The site on this target, a DUF2924 domain-containing protein from Alphaproteobacteria, poses a mixed chemical problem. A strand with available backbone groups lies beside a patch of leucine, phenylalanine and proline, surrounded by many arginines and a few acidic residues. A binder has to satisfy the backbone, cover the nonpolar surface and find a place among the charges.

Target sequence: MRADRDRPITGTRLLREWQGVEQVVTVTADGFEWQGRPYKSLSAIARAITGTRWNGWVFFGLRNHRGRT

Starting nanobody (VHH) sequence: QVQLVESGGGLVQPGGSLRLSCAASGFTISDYDMGWFRQDPGKEREFVAALRWDGGVKAYADSVKGRFTISRDNAKNTLYLQMNNPKPEDTAVYYCARNDYKYSIVAIEYYDYWGQGTQVTVSS

Folding the sequences together gives this model.
């Protein structure tokens, strides 16, 4: 599966600056951790951070964002 | 024509600090995703840190979290790795690499251009 193949190694820290605040996610064995709480998807975390829907993989740099433009 | 040249390696004591530099030529570093990797003798090269082209997305390996910081200076076309509180386990050859907008900034297979490496040795 693409998600399994492209999933970062457990323990990896993913950082995204949003509105001047750096948000930190830790990759865990069963999903992700943000602000000390578990999540099953990066999209749920991105929605919690921004208040809007995002592709969580794109939001955190784990998928091509700009298509080389 | 594309070149990446690492510098700033050397001997450092635990608890100290060291800053690695990667001077890029033949391209503008802010147009690409960039990363730092490292390799111990007898081991596979491993991911250390990455910075997405837009400067707002970063990633760090578990082993360096809270201690290393990736950054760049676009005017100098140079990528940096600030190494604070290094441990003996951080002893390795450190490589700078460029990712051409491929899939993920953390996956080594998406990095196509590499520097020659700079040795960092953390004394015990």

Numbering runs sequentially along each chain, without an antibody numbering scheme. All structures here are computed, and each outcome reflects a prediction model's assessment of the interface, not a measurement.

In the starting design, the binder's CDR2 and adjoining framework run along target residues Arg13 to Glu17, while CDR3 lies over target Gly61 to Asn64 and reaches Asp6 and Pro8. Every substitution is made in the binder and compared with the baseline, the best design up to that point.

## Design 1: G56P, K58R, I105D

The model suggests that G56P, K58R and I105D together leave affinity far lower than before. In the baseline, these binder positions form backbone hydrogen bonds with target Glu17, Leu15 and Gly61, respectively. The variant cannot be placed reliably. Proline lacks a backbone NH, and aspartate puts a charge where isoleucine covered Gly61, so either could be responsible. The baseline is unchanged.

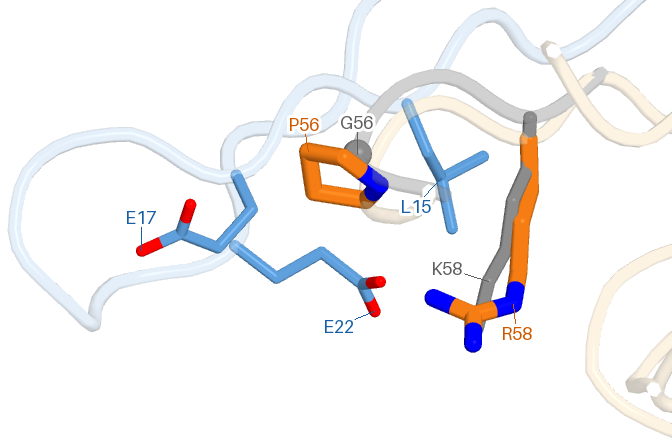
K58R and G56P are laid onto the earlier pose near target Leu15, Glu17 and Glu22, with old side chains gray, new ones orange and target residues blue. Dashes in these pictures mark polar contacts in a single prediction; the description keeps to bonds found in a majority of the models.

## Design 2: W53I, G56K, V106Q

Combining W53I, G56K and V106Q gives a large predicted affinity loss, and the binding mode becomes uncertain. Binder Trp53 had rested against target Arg66, and Val106 against Pro8 and Leu62. Losing the aromatic ring, making a nonpolar contact polar and adding a lysine near target Arg16 are all plausible costs that cannot be separated here. None is retained.

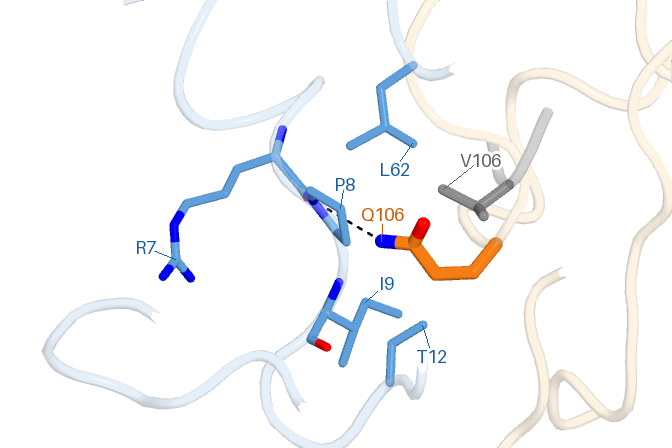
V106Q is shown with target Arg7, Pro8, Ile9, Thr12 and Leu62.

## Design 3: Y101E

In silico, the Y101E variant's affinity is on par with the baseline. Binder Tyr101 in CDR3 only grazes target Asn64 and Arg68, and glutamate makes no lasting contact. An acid might seem well suited to a nearby arginine, but no salt bridge forms. Tyrosine stays.

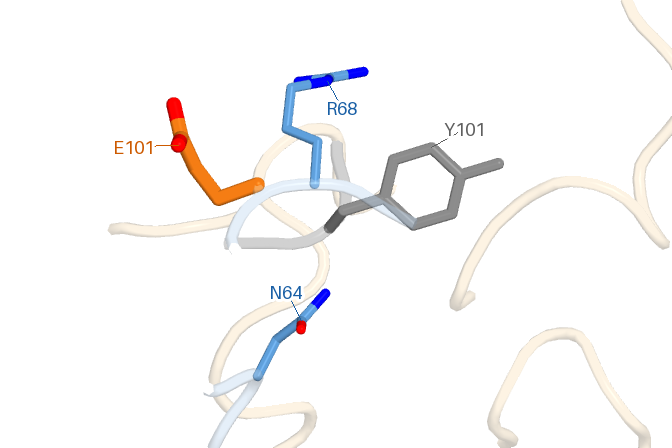
Y101E is shown with target Asn64 and Arg68.

## Design 4: V57I, K58R, S104D

The model puts affinity with V57I, K58R and S104D far below the baseline and finds no dependable arrangement of the complex. Binder Val57 had lain against target Phe60, and Ser104 against Leu62. Isoleucine may crowd the first contact and aspartate may suit the second poorly. K58R also appeared in design 1, but again has company and cannot be singled out. The baseline holds.

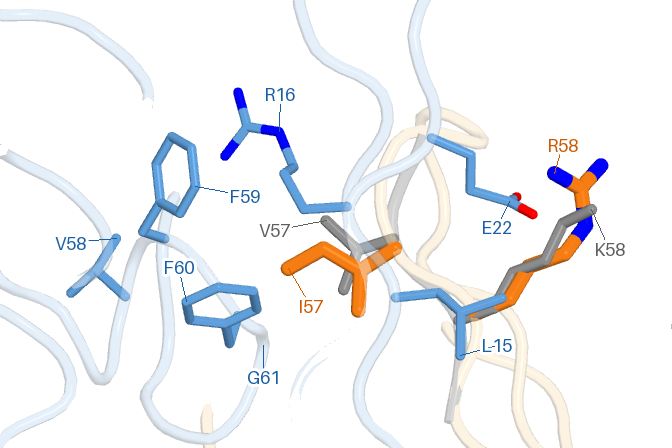
V57I and K58R are laid onto the earlier pose near target Leu15, Arg16, Glu22 and Phe60.

## Design 5: D100Y, V106T, Y110N

For D100Y, V106T and Y110N in CDR3, the prediction is a large affinity loss, with the complex poorly defined. Binder Asp100 had only brushed target Arg68. Threonine keeps the shape of Val106 but brings a hydroxyl to target Pro8 and Leu62, and asparagine may be too short to replace the hydrogen bond from Tyr110 to target Asp6. All three are dropped.

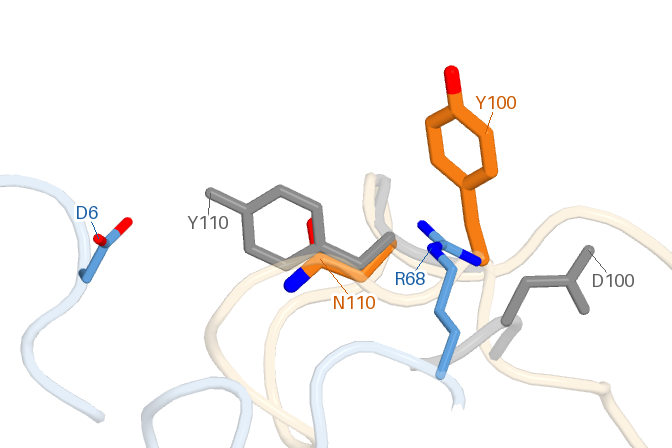
D100Y and Y110N are laid onto the earlier pose near target Asp6 and Arg68.

## Design 6: K58I, Y103M, Y110Q

With K58I, Y103M and Y110Q, computed affinity declines steeply. The baseline has backbone hydrogen bonds from binder Lys58 to target Leu15 and from Tyr103 to Arg63 and Asn64, plus the Tyr110 bond to Asp6. The new residues could in principle keep the backbone bonds, but the variant's placement is too uncertain to show what gives way. Nothing carries forward.

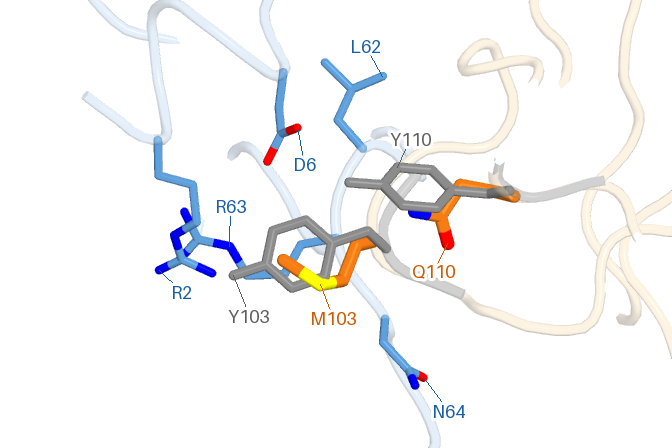
Y103M and Y110Q are laid onto the earlier pose near target Arg2, Asp6, Leu62, Arg63 and Asn64.

## Design 7: A59S, Y103R, V106I

The model suggests that A59S, Y103R and V106I leave affinity lower than before. Binder Ser59 gains a hydrogen bond to the backbone of target Arg13, which alanine only skimmed, and Ile106 keeps the contacts with Pro8 and Leu62. Arg103 loses the backbone bonds to target Arg63 and Asn64 and brings positive charge to an arginine-rich loop. That may outweigh the new bond, though no substitution is isolated. The baseline stays.

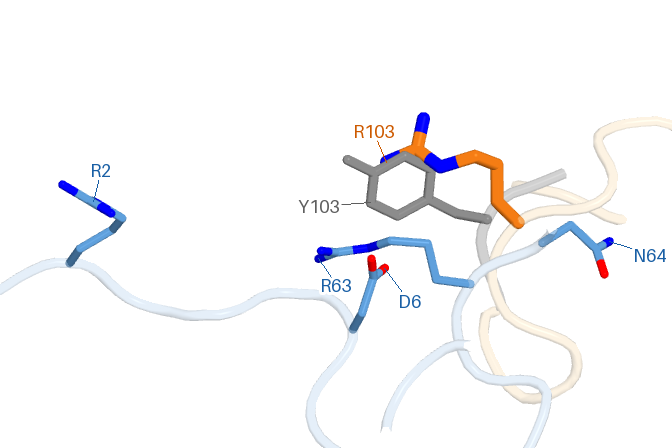
Y103R is shown with target Arg2, Asp6, Arg63 and Asn64.

## Design 8: Y103N, I108R

Pairing Y103N with I108R gives a predicted affinity gain. The contacts at these CDR3 positions do not explain it. Asn103 trades the backbone bonds of tyrosine for light contact with target Asp6 and Gly61 to Asn64, and position 108 engages the target neither before nor after. An effect on loop shape is possible. Both substitutions enter the baseline, in which binder Lys58 also shows a salt bridge to target Glu22.

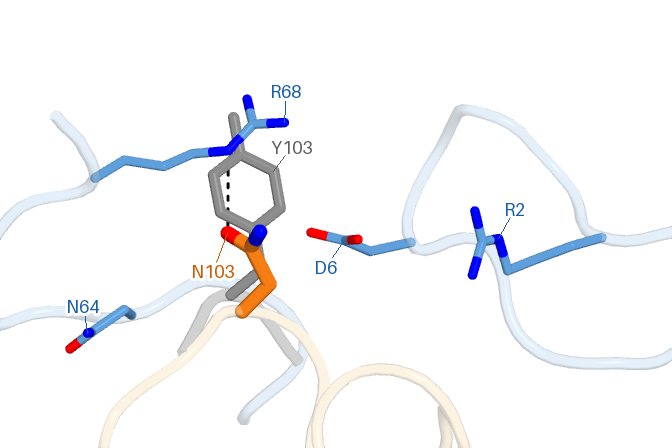
Y103N is shown with target Arg2, Asp6, Asn64 and Arg68.

## Design 9: K58L

In silico, the K58L variant's affinity falls far below the baseline, and the model no longer settles on a binding mode. Leucine could still form the backbone bond to target Leu15, but cannot pair with Glu22. Since this substitution stands alone, the lysine side chain appears important, probably through that salt bridge. Lys58 stays.

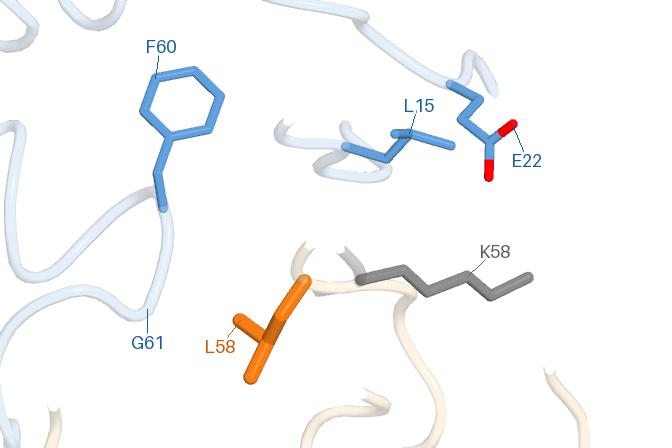
K58L is laid onto the earlier pose near target Leu15, Glu22, Phe60 and Gly61.

## Design 10: N103E

The model suggests that N103E leaves affinity about where it was. Binder Glu103 recovers the backbone hydrogen bonds to target Arg63 and Asn64 that asparagine lacks, but its carboxylate sits close to the like charge of target Asp6. The two effects may cancel, or the position may matter little. Asn103 remains.

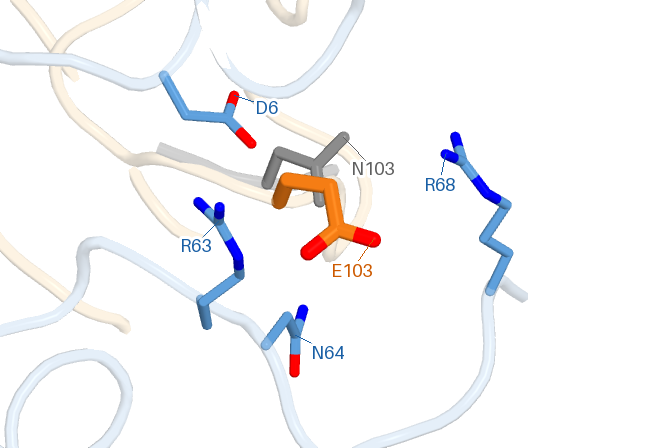
N103E is shown with target Asp6, Arg63, Asn64 and Arg68.

## Design 11: K58Y, N103Q

K58Y with N103Q gives a large predicted affinity loss. Binder Tyr58 keeps the backbone bond to target Leu15 and leans on that residue, and Val57 gains contact with target Arg16, but the Glu22 salt bridge is gone. Gln103, like asparagine, meets the target only lightly. Read alongside design 9, this points to the missing charge pair, for which added nonpolar contact seems a poor exchange. Neither substitution is kept.

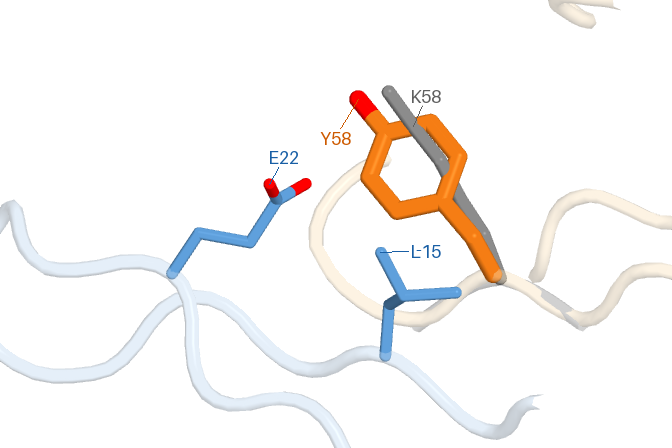
K58Y is shown with target Leu15 and Glu22.

## Design 12: W53K

Computed affinity for W53K declines relative to the baseline. Binder Trp53 in CDR2 lies against target Arg66, whereas lysine makes no sustained contact. A broad aromatic ring is a good partner for arginine, and another cation is likely to be repelled. A new backbone hydrogen bond between binder Lys102 and target Asn64 apparently does not compensate. Trp53 stays.

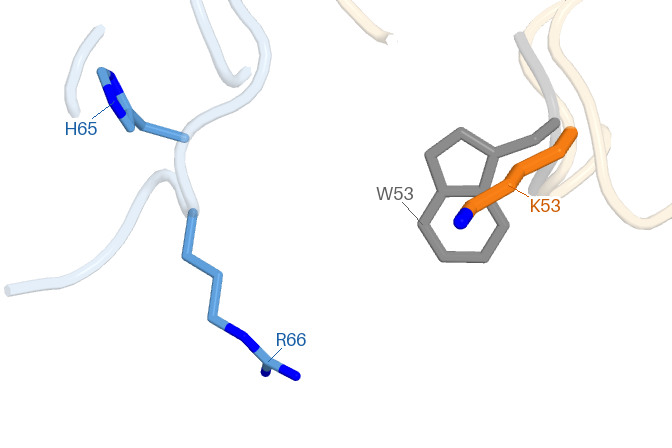
W53K is shown with target His65 and Arg66.

## Design 13: G56L

The model suggests that G56L leaves affinity higher than before. Binder Leu56 preserves the backbone hydrogen bond to target Glu17 and adds side-chain contact with the same residue. Glutamate has nonpolar carbons behind its charged tip, and covering them may reinforce the strand pairing in a way glycine cannot. Leu56 joins Asn103 and Arg108 in the baseline.

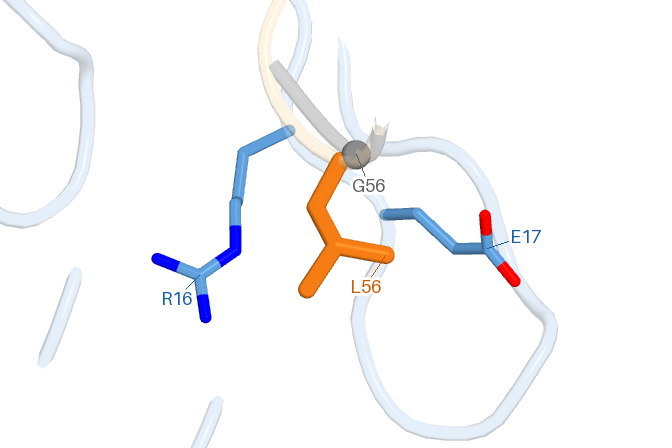
G56L is shown with target Arg16 and Glu17.

## Design 14: L56D, S104V

L56D with S104V brings a large predicted affinity loss and no trustworthy model of the complex. Aspartate removes the leucine contact with target Glu17 and would put like charges together. Valine is bulkier than binder Ser104 and may not fit against target Leu62, despite matching its nonpolar character. Either could contribute, and both are discarded.

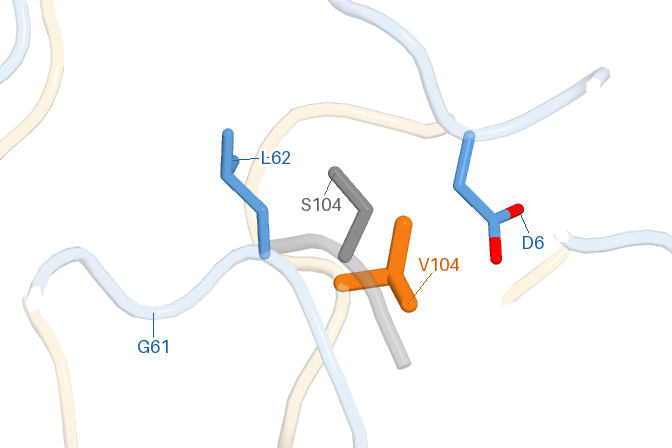
S104V is shown with target Asp6, Gly61 and Leu62.

## Design 15: N103G

In silico, the N103G variant's affinity matches the baseline. Binder Asn103 only skims target Asp6 and Gly61 to Asn64, and glycine keeps faint contact with Gly61 and Asn64. The asparagine side chain therefore seems to contribute little. With no clear gain, the baseline keeps Asn103.

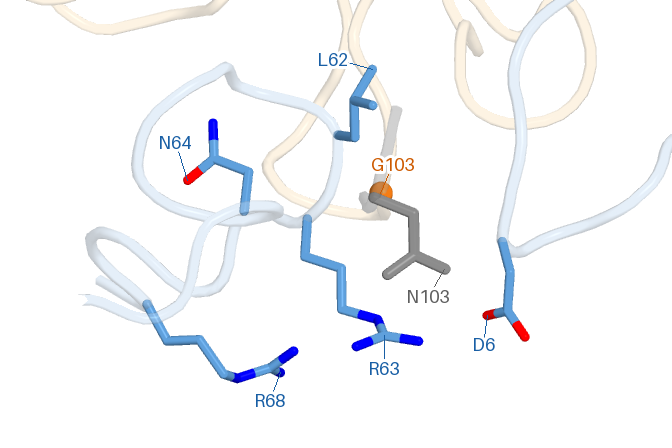
N103G is shown with target Asp6, Leu62, Arg63, Asn64 and Arg68.

## Design 16: A59F, N103I

The model puts affinity with A59F and N103I far lower than before and cannot position the binder with confidence. Binder Ala59 sits just off target Arg13 and Leu14, between residues that pair with the target strand, so a phenyl ring could push the chains apart. Branched isoleucine at 103 might also strain CDR3. The cause is unresolved, and the baseline holds.

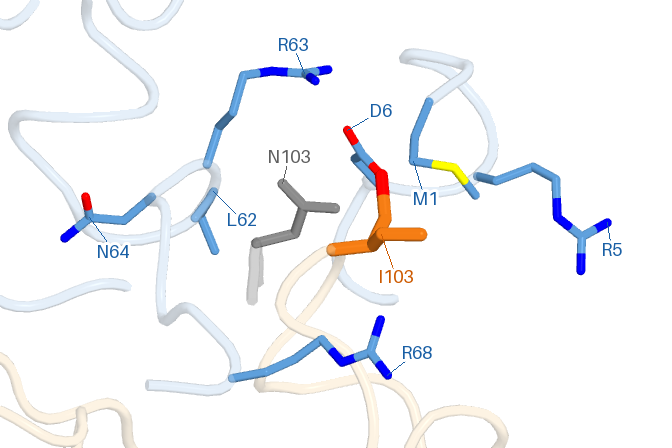
N103I is shown with target Arg5, Asp6, Leu62, Arg63, Asn64 and Arg68.

## Design 17: V57Y, Y101M

For V57Y with Y101M, the prediction is a large affinity loss, with the binder's position left in doubt. Tyrosine may be too big for the space binder Val57 fills against target Phe60. Binder Tyr101, peripheral in design 3, now rests on target Arg66 and has a backbone hydrogen bond to Asn64, so losing its ring may also cost. Neither substitution is retained.

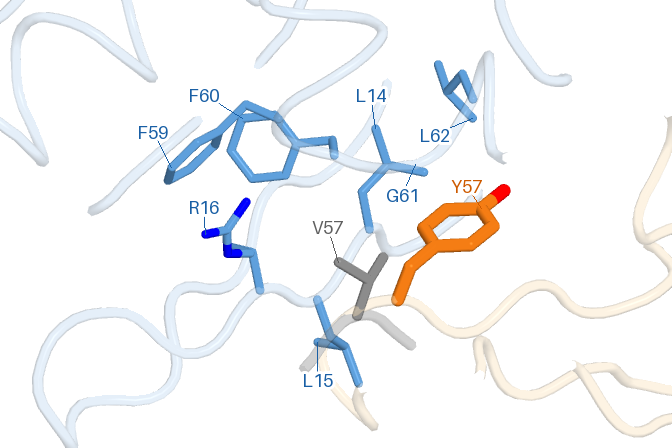
V57Y is shown with target Leu14, Leu15, Arg16, Phe59, Phe60, Gly61 and Leu62.

## Design 18: N99Q, N103G, E109R

With N99Q, N103G and E109R, computed affinity improves over the baseline. Binder Glu109 only brushed target Arg5, while Arg109 forms a salt bridge with target Asp6. Position 99 stays clear of the target, and N103G alone was neutral in design 15. The new charge pair is the likeliest explanation, though E109R is not tested alone. All three carry forward.

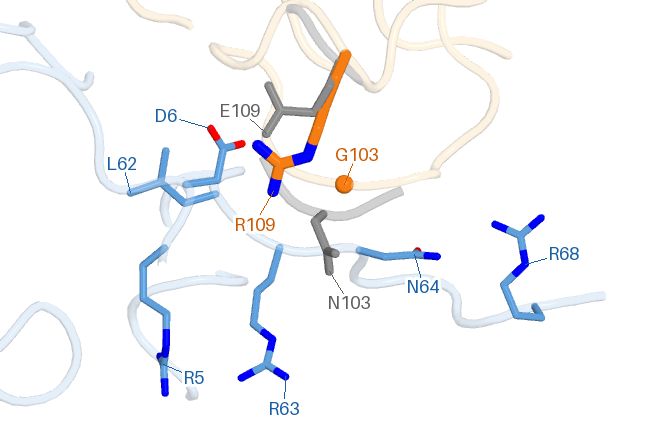
N103G and E109R are shown with target Arg5, Asp6, Leu62, Arg63, Asn64 and Arg68.

## The resulting design

Design 18 is the best overall, with a confidently modelled interface and predicted affinity far above the start. Its net substitutions are G56L, N99Q, Y103G, I108R and E109R.

Final sequence: QVQLVESGGGLVQPGGSLRLSCAASGFTISDYDMGWFRQDPGKEREFVAALRWDGLVKAYADSVKGRFTISRDNAKNTLYLQMNNPKPEDTAVYYCARQDYKGSIVARRYYDYWGQGTQVTVSS

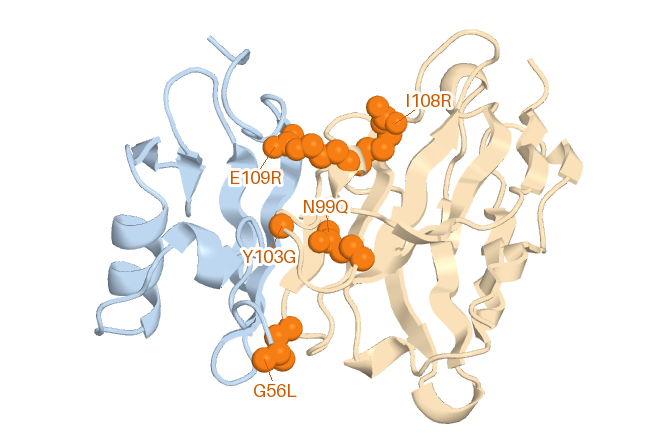
The whole final complex is shown with the target pale blue, the binder pale orange and side chains that differ from the start as orange spheres.

## What this target wants

The predictions favor backbone pairing of binder positions 56, 58 and 60 with target Glu17, Leu15 and Arg13. Along this strand they prefer leucine at 56 to cover Glu17 and lysine at 58 to pair with Glu22. An aromatic residue suits position 53, where tryptophan meets target His65 and Arg66, with binder Tyr101 also engaging Arg66.

The favored designs keep compact side chains against the nonpolar patch: binder Val57 on target Phe60, Ser104 on Leu62, Ile105 on Gly61, and Val106 on Pro8 and Leu62. Arginine at 109 appears to suit target Asp6, with binder Tyr110 alongside. Position 103 accepts asparagine, glutamate or glycine about equally, and any benefit from Gln99 or Arg108 is unexplained by contacts.

The clearest things to avoid, according to the predictions, are a nonpolar replacement for Lys58 and a cation in place of Trp53. Bulk at 57 or 59, proline or charge at 56, and added polarity at 104 to 106 also look unfavorable, though that evidence comes only from combined substitutions. Despite the target's many arginines, no added acid raises predicted affinity, and the charge pairs in the best design join binder cations to target Glu22 and Asp6.